Researcher: Which surface does the binder cover? The target is a bacterial helix-turn-helix transcriptional regulator.

Target sequence: MSLNKFGEFVSERRKEKKISLRKMAELLDLSPAYWSDIEKGRRNPPNINKLQEIANILDLSHDELDEMIDMASEDRDEIPMNLPDYIKENNLARTALRKARKMDEVEGKSGVTEKAWKDFIKALEEEE

Starting binder: SPPPSSLFDIIMRLLFGGNGSNGDRRRRDELRRRRDRRDEAEQELYRRATELVPGLDEDDDDFDSETIRRQLSDEEFERLLS

Modelled complex:
């Protein structure tokens, strides 16, 4: 049910593009049975490299790719797989996260850091 | 305390890698590597199993690993596992 959001998402998109099970598996260099088990939720979602290949095959928008990565990462009990590299390479992001963590430790998970994150997101949206 | 799987807790664990201990980070990384190795081994098993059963309709949306398993004798299946 909710435990197979990734499999249902990719299966629906594959069928909408009229890509057969065999063709999808071929494009991903996976066996059709293995890919079918992924779509049915019997196997864990693949890693980030395969997720990018899936997004290319399914012609996903940037927002759809982010959504798919979130679903796959949740099933694997990981943070979204595209964030670690960004954080690793972005000193300001790391600094902001450390400061937010310290603030939460002193004041608890109250509204202070939540408001700051919302203001940041809003500012980014307005600069577009 | 917040739920163990909250996104914030997961991010902090990855960034600060066992702000609790290095042993916890190494244990988590090893479990992930074991899962990845298992998944790779199982993908190869699926490929080998498919080769043993000619005439499978791999374009059928109901096709899956159980379709293959039903076509294998117990002896063939055990050979795959060896």
């Amino acid at each position: 049910m909710s435990l197979n959001k990734f499999g249902e998402f990719v299966s629906e998109r594959r069928k909408e593009k009229k890509i057969s099970l065999r063709k999808m598996a071929e494009l991903l260099d996976l066996s059709p049975a293995y890919w079918s088990d992924i779509e049915k939720g019997r196997r864990n979602p693949p890693n980030i490299n395969k997720l990018q290949e899936i997004a290319n095959i399914l012609d996903l928008s940037h927002d759809e790719l982010d959504e798919m990565i979130d679903m796959a990462s949740e099933d694997r009990d990981e943070i979204p797989m595209n964030l670690p590299d960004y954080i690793k390479e972005n000193n300001l992001a790391r600094t902001a996260l450390r400061k937010a963590r310290k603030m939460d430790e002193v004041e608890g998970k109250s509204g202070v850091t939540e408001k700051a994150w919302k203001d940041f997101i809003k500012a980014l949206e307005e600069e577009e | 305390s917040p739920p163990p799987s909250s996104l914030f807790d997961i991010i902090m664990r990855l960034l600060f890698g066992g702000n609790g201990s290095n042993g916890d980070r190494r244990r988590r990384d090893e479990l992930r590597r074991r899962r990845d190795r298992r998944d790779e081994a199982e993908q190869e098993l699926y490929r080998r199993a498919t080769e043993l059963v000619p005439g499978l309709d791999e374009d059928d949306d109901d096709f899956d690993s159980e379709t293959i398993r039903r076509q294998l004798s117990d002896e063939e299946f055990e050979r795959l596992l060896s």

Modeller: The binder's first helix lies against a largely nonpolar patch around target I79, I87 and L97. Its second helix runs past target R76 and Y34, and the acidic loop that follows meets target R22, K40 and R42. All structures and binding effects here are computed estimates, untested by experiment. Each round changes the parent, the best binder so far.

Researcher: What does Q43→N do? In the second helix, Q43 rests on target L30 and Y34 and hydrogen-bonds to the backbone of target D29.

Modeller: The modelled interface improves, and this becomes the parent. N43 keeps the packing but bonds to the backbone of target S31 instead. The shorter amide probably fits this spacing better.

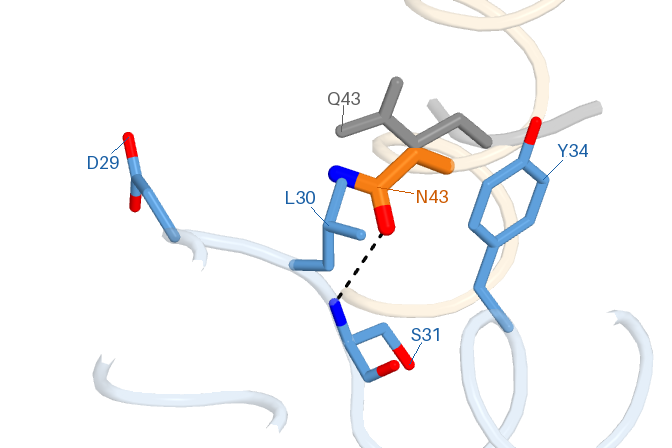
Q43→N beside target D29, L30, S31 and Y34, with the old side chain gray, the new one orange and target residues blue. The close-ups each come from a single predicted structure, whose polar contacts are dashed; the text goes by what most predictions agree on, which may be fewer bonds.

Researcher: And R25→Y? This loop arginine sits near the like charge of target K88.

Modeller: It is predicted to be harmful. Y25 finds no stable partner, and binder Y46 loses contact with target D37. Removing the repulsion apparently isn't enough.

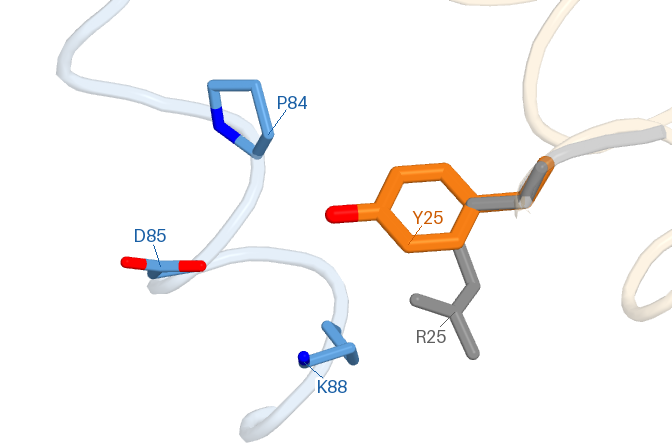
R25→Y with target P84, D85 and K88.

Researcher: What about F8→Y + R47→Q + S65→I? F8, in the first helix, lies against target L97 and A100. R47, in the second, pairs with target D29, and S65, in the third, hydrogen-bonds to target D37.

Modeller: Together they are expected to hurt badly, and no reliable binding arrangement emerges. Isoleucine lacks serine's hydroxyl and glutamine lacks arginine's charge, but the blame can't be assigned.

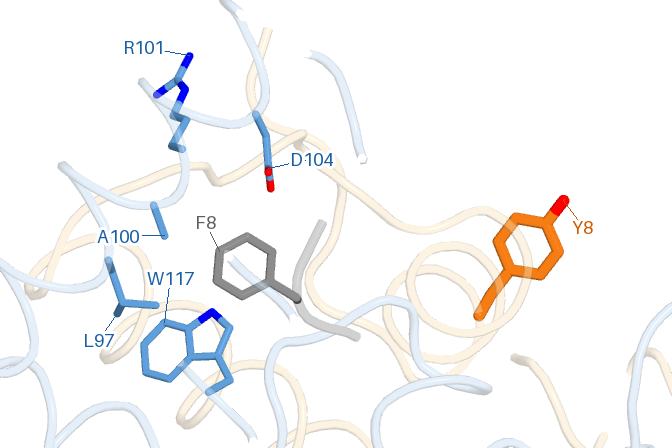
F8→Y laid onto the parent's pose, with target L97, A100, R101, D104 and W117.

Researcher: How does E58→I fare? E58, in the acidic loop, leans on target R22 and P32.

Modeller: The modelled interface deteriorates. I58 touches the same residues, while binder Y46 loses its contacts with target Y34 and D37. The local packing doesn't explain the result.

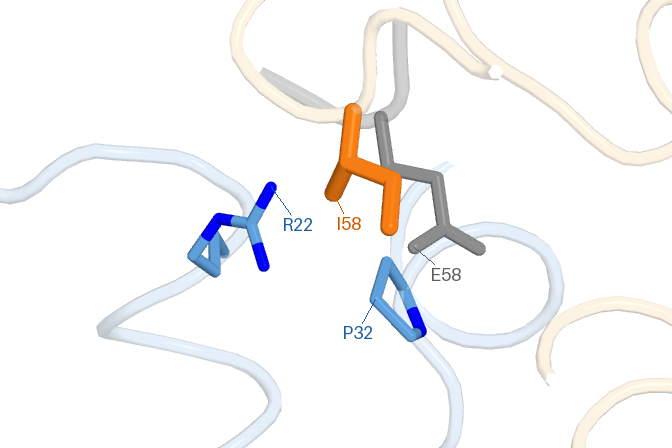
E58→I with target R22 and P32.

Researcher: Take F8→L + R35→K + S65→D. F8 and S65 have the same partners as before, and R35, in the second helix, pairs with target E78 near target R76.

Modeller: That set is predicted to be very harmful, leaving the binder's placement uncertain. Aspartate at 65 might repel target D37. However, both sets that replace S65 also replace F8, so neither position is isolated.

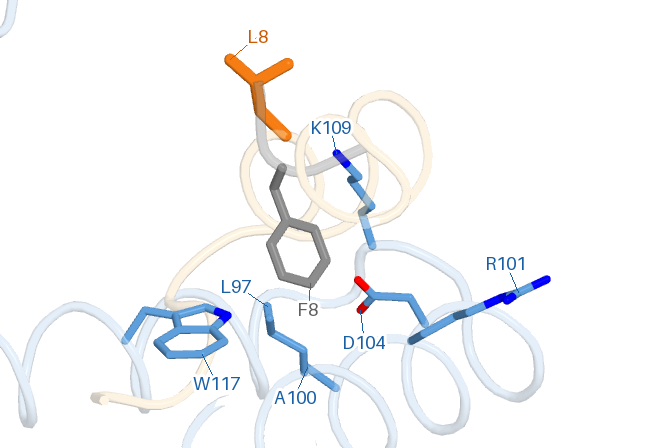
F8→L laid onto the parent's pose, with target L97, A100, R101, D104, K109 and W117.

Researcher: And Y46→R? This second-helix tyrosine rests among target A33, Y34, D37 and R43, hydrogen-bonding to the last two.

Modeller: The modelled interface deteriorates sharply, with no dependable pose. Arginine could pair with target D37, but it probably can't replace the ring's packing, and it brings positive charge toward target R43.

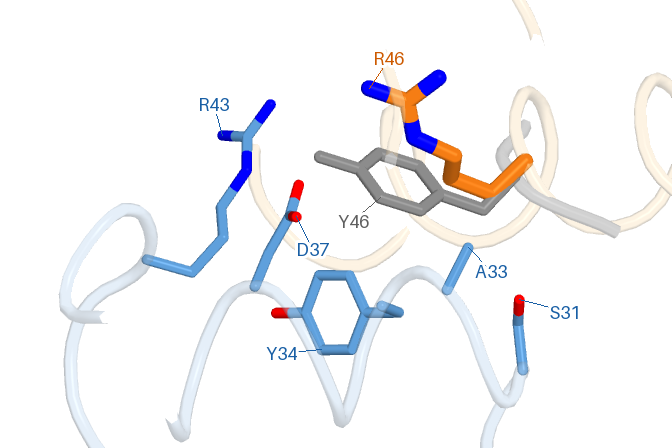
Y46→R laid onto the parent's pose, with target S31, A33, Y34, D37 and R43.

Researcher: What happens with D64→E? The loop aspartate forms salt bridges with target K40 and R42, close to target D37.

Modeller: It is expected to hurt greatly, and the binder has no convincing placement. The charge is unchanged, so the extra methylene probably misplaces the carboxylate among these charged neighbours.

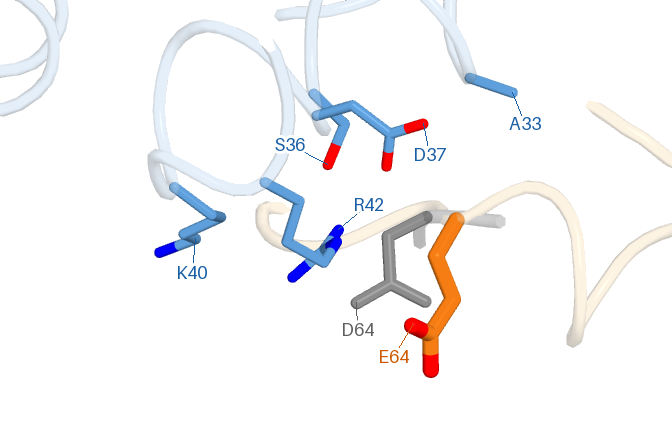
D64→E with target A33, S36, D37, K40 and R42.

Researcher: What of L14→F, where the first helix touches target I79?

Modeller: This is predicted to be harmful. F14 reaches target P84 as well as I79, but binder Y46 loses its hydrogen bonds to target D37 and R43. The larger ring may gain local contact by displacing the binder elsewhere.

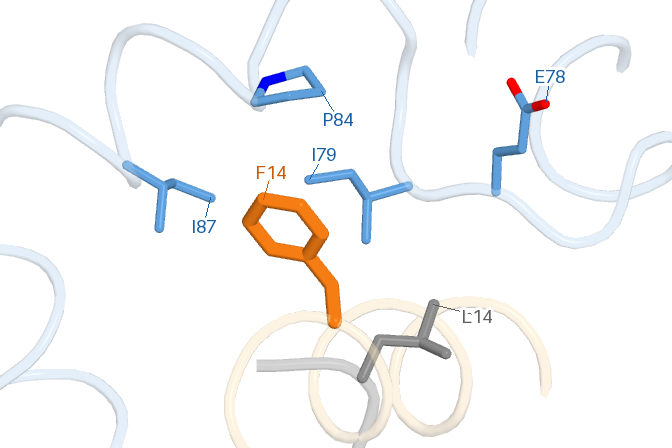
L14→F with target E78, I79, P84 and I87.

Researcher: And N43→T? The asparagine lies on target L30 and Y34 and bonds to the backbone of target S31.

Modeller: The modelled interface deteriorates, and the pose becomes uncertain. Glutamine and asparagine both reach the target backbone with an amide, which short, branched threonine probably can't imitate.

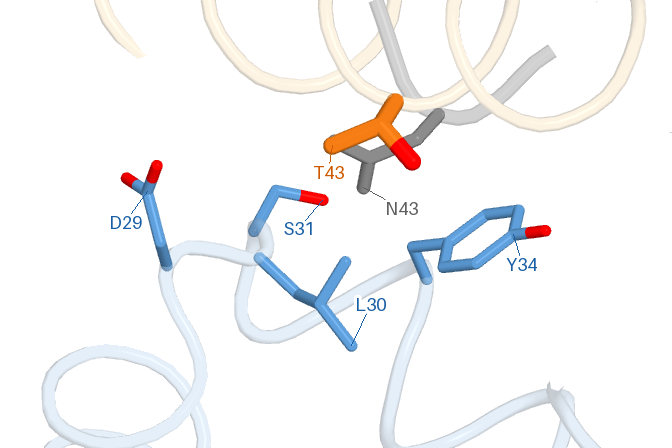
N43→T with target D29, L30, S31 and Y34.

Researcher: Consider R25→Y + R28→Y + D39→E. R25 is near target K88. In the second helix, R28 has no regular partner and D39 only grazes target Y34 and R76.

Modeller: The combination is predicted to be helpful and becomes the parent. Y25 rests on target K88, Y28 on target P84, and E39 forms a salt bridge with target R76, plausibly through its longer reach. No single change can take the credit, though R25→Y was unfavourable alone, so its company seems to matter.

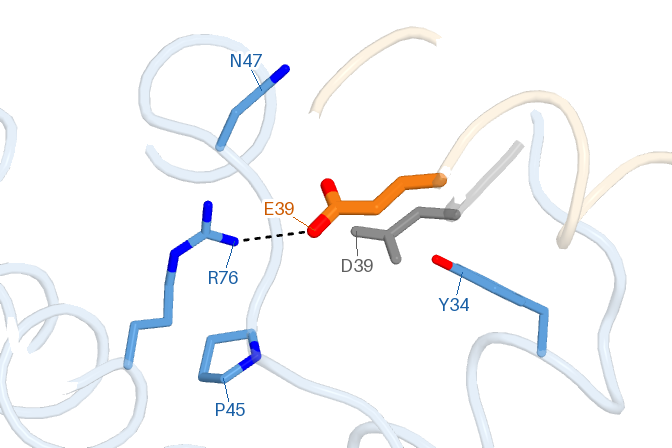
D39→E with target Y34, P45, N47 and R76.

Researcher: What does D64→E do in this parent, where D64 still pairs with target K40 and R42?

Modeller: Again it is expected to hurt severely. E64 merely brushes target R42, and binder D59 loses its bonds to target S20 and R22. The longer side chain seems to unseat the loop.

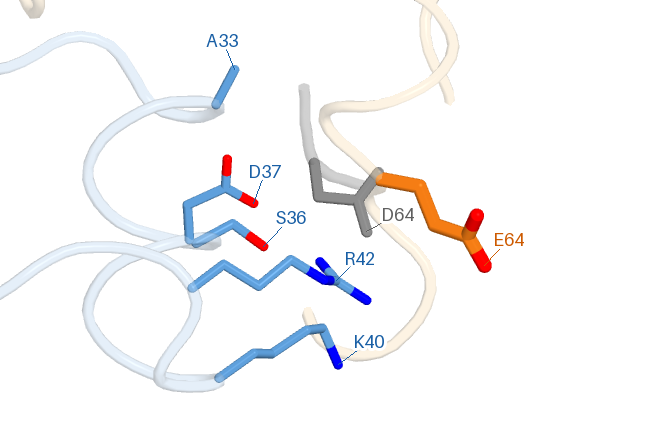
D64→E with target A33, S36, D37, K40 and R42.

Researcher: And E39→K, at the salt bridge with target R76?

Modeller: The modelled interface deteriorates drastically, and no trustworthy pose is found. Both acids are accommodated here, whereas lysine would face the arginine with a like charge, making repulsion the likely cause.

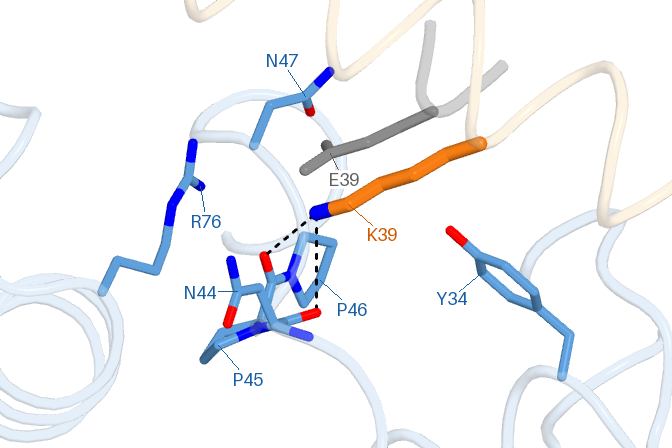
E39→K with target Y34, N44, P45, P46, N47 and R76.

Researcher: How about L15→V + Y28→F + E42→V? First-helix L15 touches target I87 and bonds through backbone to target R98. Y28 lies on target P84, and second-helix E42 pairs with target R43.

Modeller: They are predicted to be harmless, without any gain, so the parent stays. The binder shifts: V15 meets target L97, F28 stays on target P84, and V42 lies against target Y34 and R43. Binder E39 trades target R76 for target R43, perhaps compensating for the lost E42 bridge.

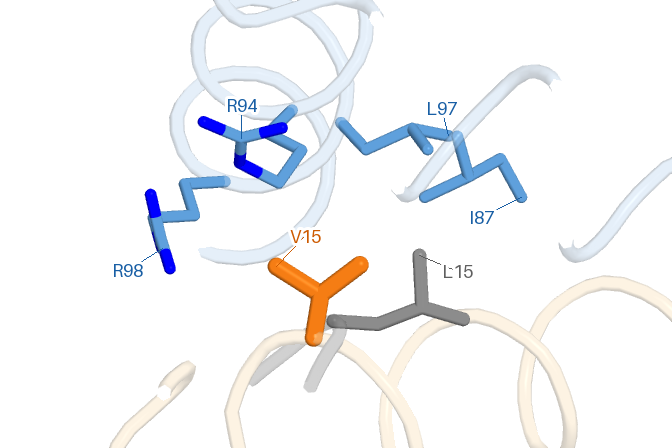
L15→V with target I87, R94, L97 and R98.

Researcher: What about D61→N? In the parent, this loop residue only skims target R14, K15 and K40.

Modeller: It is predicted to be strongly harmful. N61 makes a backbone hydrogen bond with target K40, while binder D62 loses its own. The charge may help position the loop near these basic residues, though such faint contacts hardly explain so large an effect.

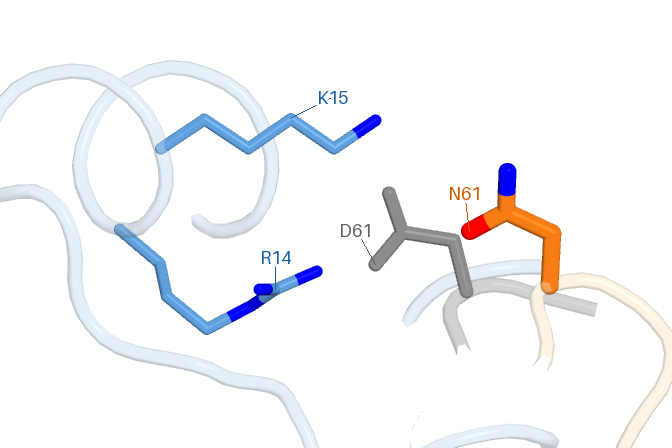
D61→N with target R14 and K15.

Researcher: And Y28→F alone, on target P84?

Modeller: The modelled interface is essentially unchanged, and the parent is kept. F28 also rests on the proline, suggesting that the hydroxyl is dispensable.

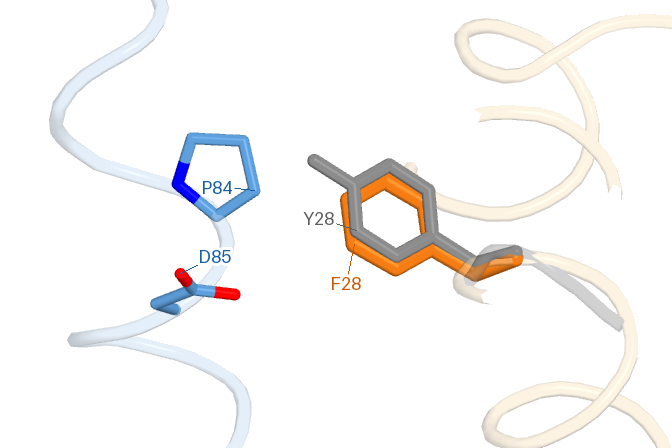
Y28→F with target P84 and D85.

Researcher: What does I11→F do? This first-helix isoleucine contacts target I79 and P84.

Modeller: It is expected to help, and is carried forward as the parent. F11 keeps both contacts and adds target I87 and K88, probably filling the nonpolar patch more completely. Nearby, binder F8 gains a backbone-to-backbone hydrogen bond with target D77, although binder Y46 loses its bond to target D37.

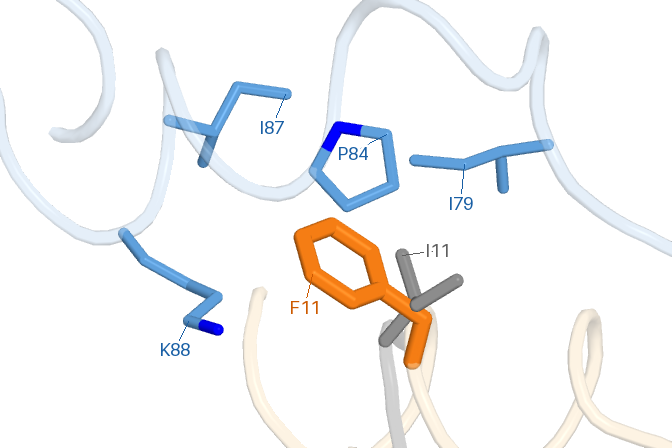
I11→F with target I79, P84, I87 and K88.

Researcher: And L15→I? L15 now lies against target R94, still with its backbone bond to target R98.

Modeller: The change is predicted to be harmless but isn't adopted. I15 preserves both contacts and adds target I87. The position appears to tolerate different aliphatic shapes.

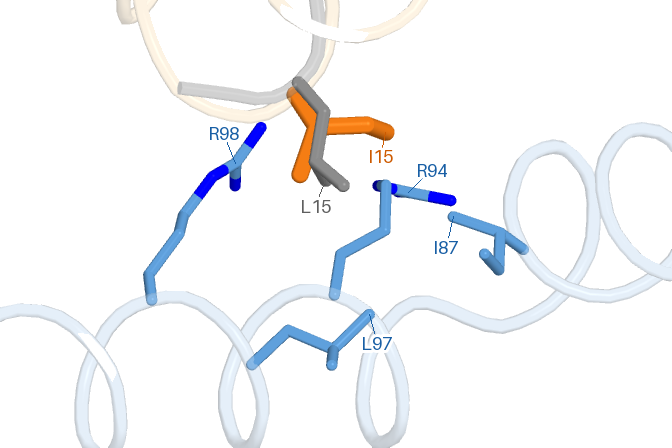
L15→I with target I87, R94, L97 and R98.

Researcher: How does E58→I fare here, where E58 forms a salt bridge with target R22 and touches target P32?

Modeller: The modelled interface holds level, so E58 stays. I58 rests on both residues, and packing may substitute for the bridge. The same change was unfavourable earlier, so its effect seems to depend on the parent.

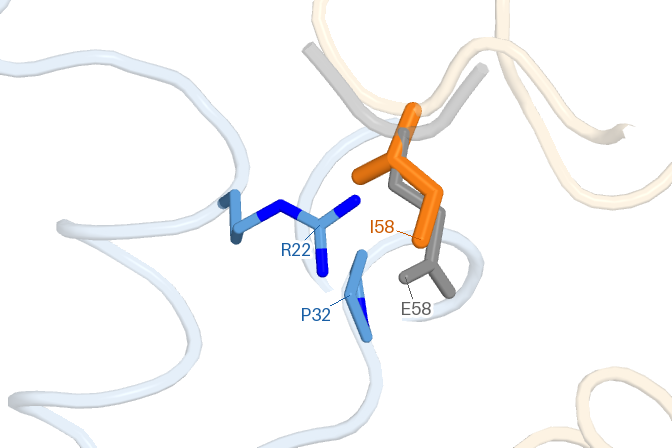
E58→I with target R22 and P32.

Researcher: And D59→N? This loop aspartate also pairs with target R22.

Modeller: It is predicted to be harmless, and the parent stands. N59 hydrogen-bonds to target S20 instead, which may offset the lost salt bridge.

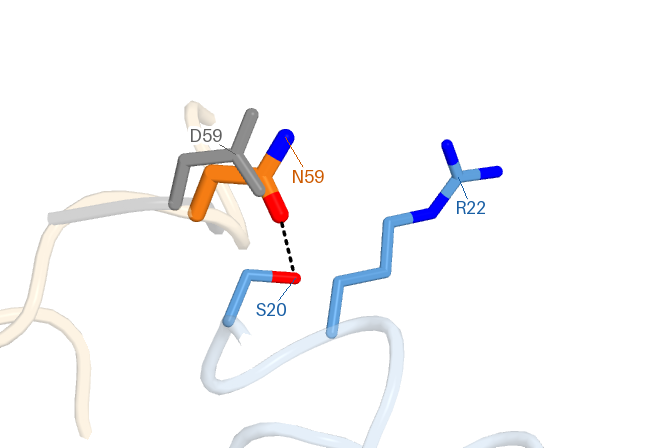
D59→N with target S20 and R22.

Researcher: Which design comes out best overall?

Modeller: The one carrying I11→F + R25→Y + R28→Y + D39→E + Q43→N. Its modelled interface improves greatly on the start and is predicted with confidence.

Final binder: SPPPSSLFDIFMRLLFGGNGSNGDYRRYDELRRRRDRREEAENELYRRATELVPGLDEDDDDFDSETIRRQLSDEEFERLLS

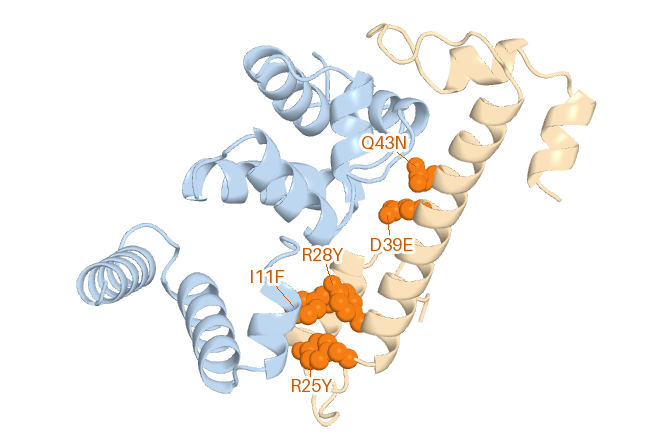
The whole final complex, with the target pale blue, the binder pale orange and side chains that differ from the start as orange spheres.

Researcher: So what does this target want from a binder?

Modeller: The predictions favour phenylalanine at binder position 11, over target I79, P84 and I87, with leucine at 14 and an aliphatic residue at 15. Along the second helix they favour a short amide at 43 for the backbone of target S31, and tyrosine at 46 against target A33 and Y34. Rings at 25 and 28 with glutamate at 39, facing target R76, are supported as a group. In the loop, they favour aspartate at 61 and at 64, where it meets target K40 and R42, while 59 and sometimes 58 tolerate losing their charge.

They argue most strongly against lysine at 39, arginine at 46, asparagine at 61 and glutamate at 64, and also against threonine at 43, phenylalanine at 14 and tyrosine at 25 on its own. Binder F8 and S65 are safest left alone, though their separate roles are unresolved.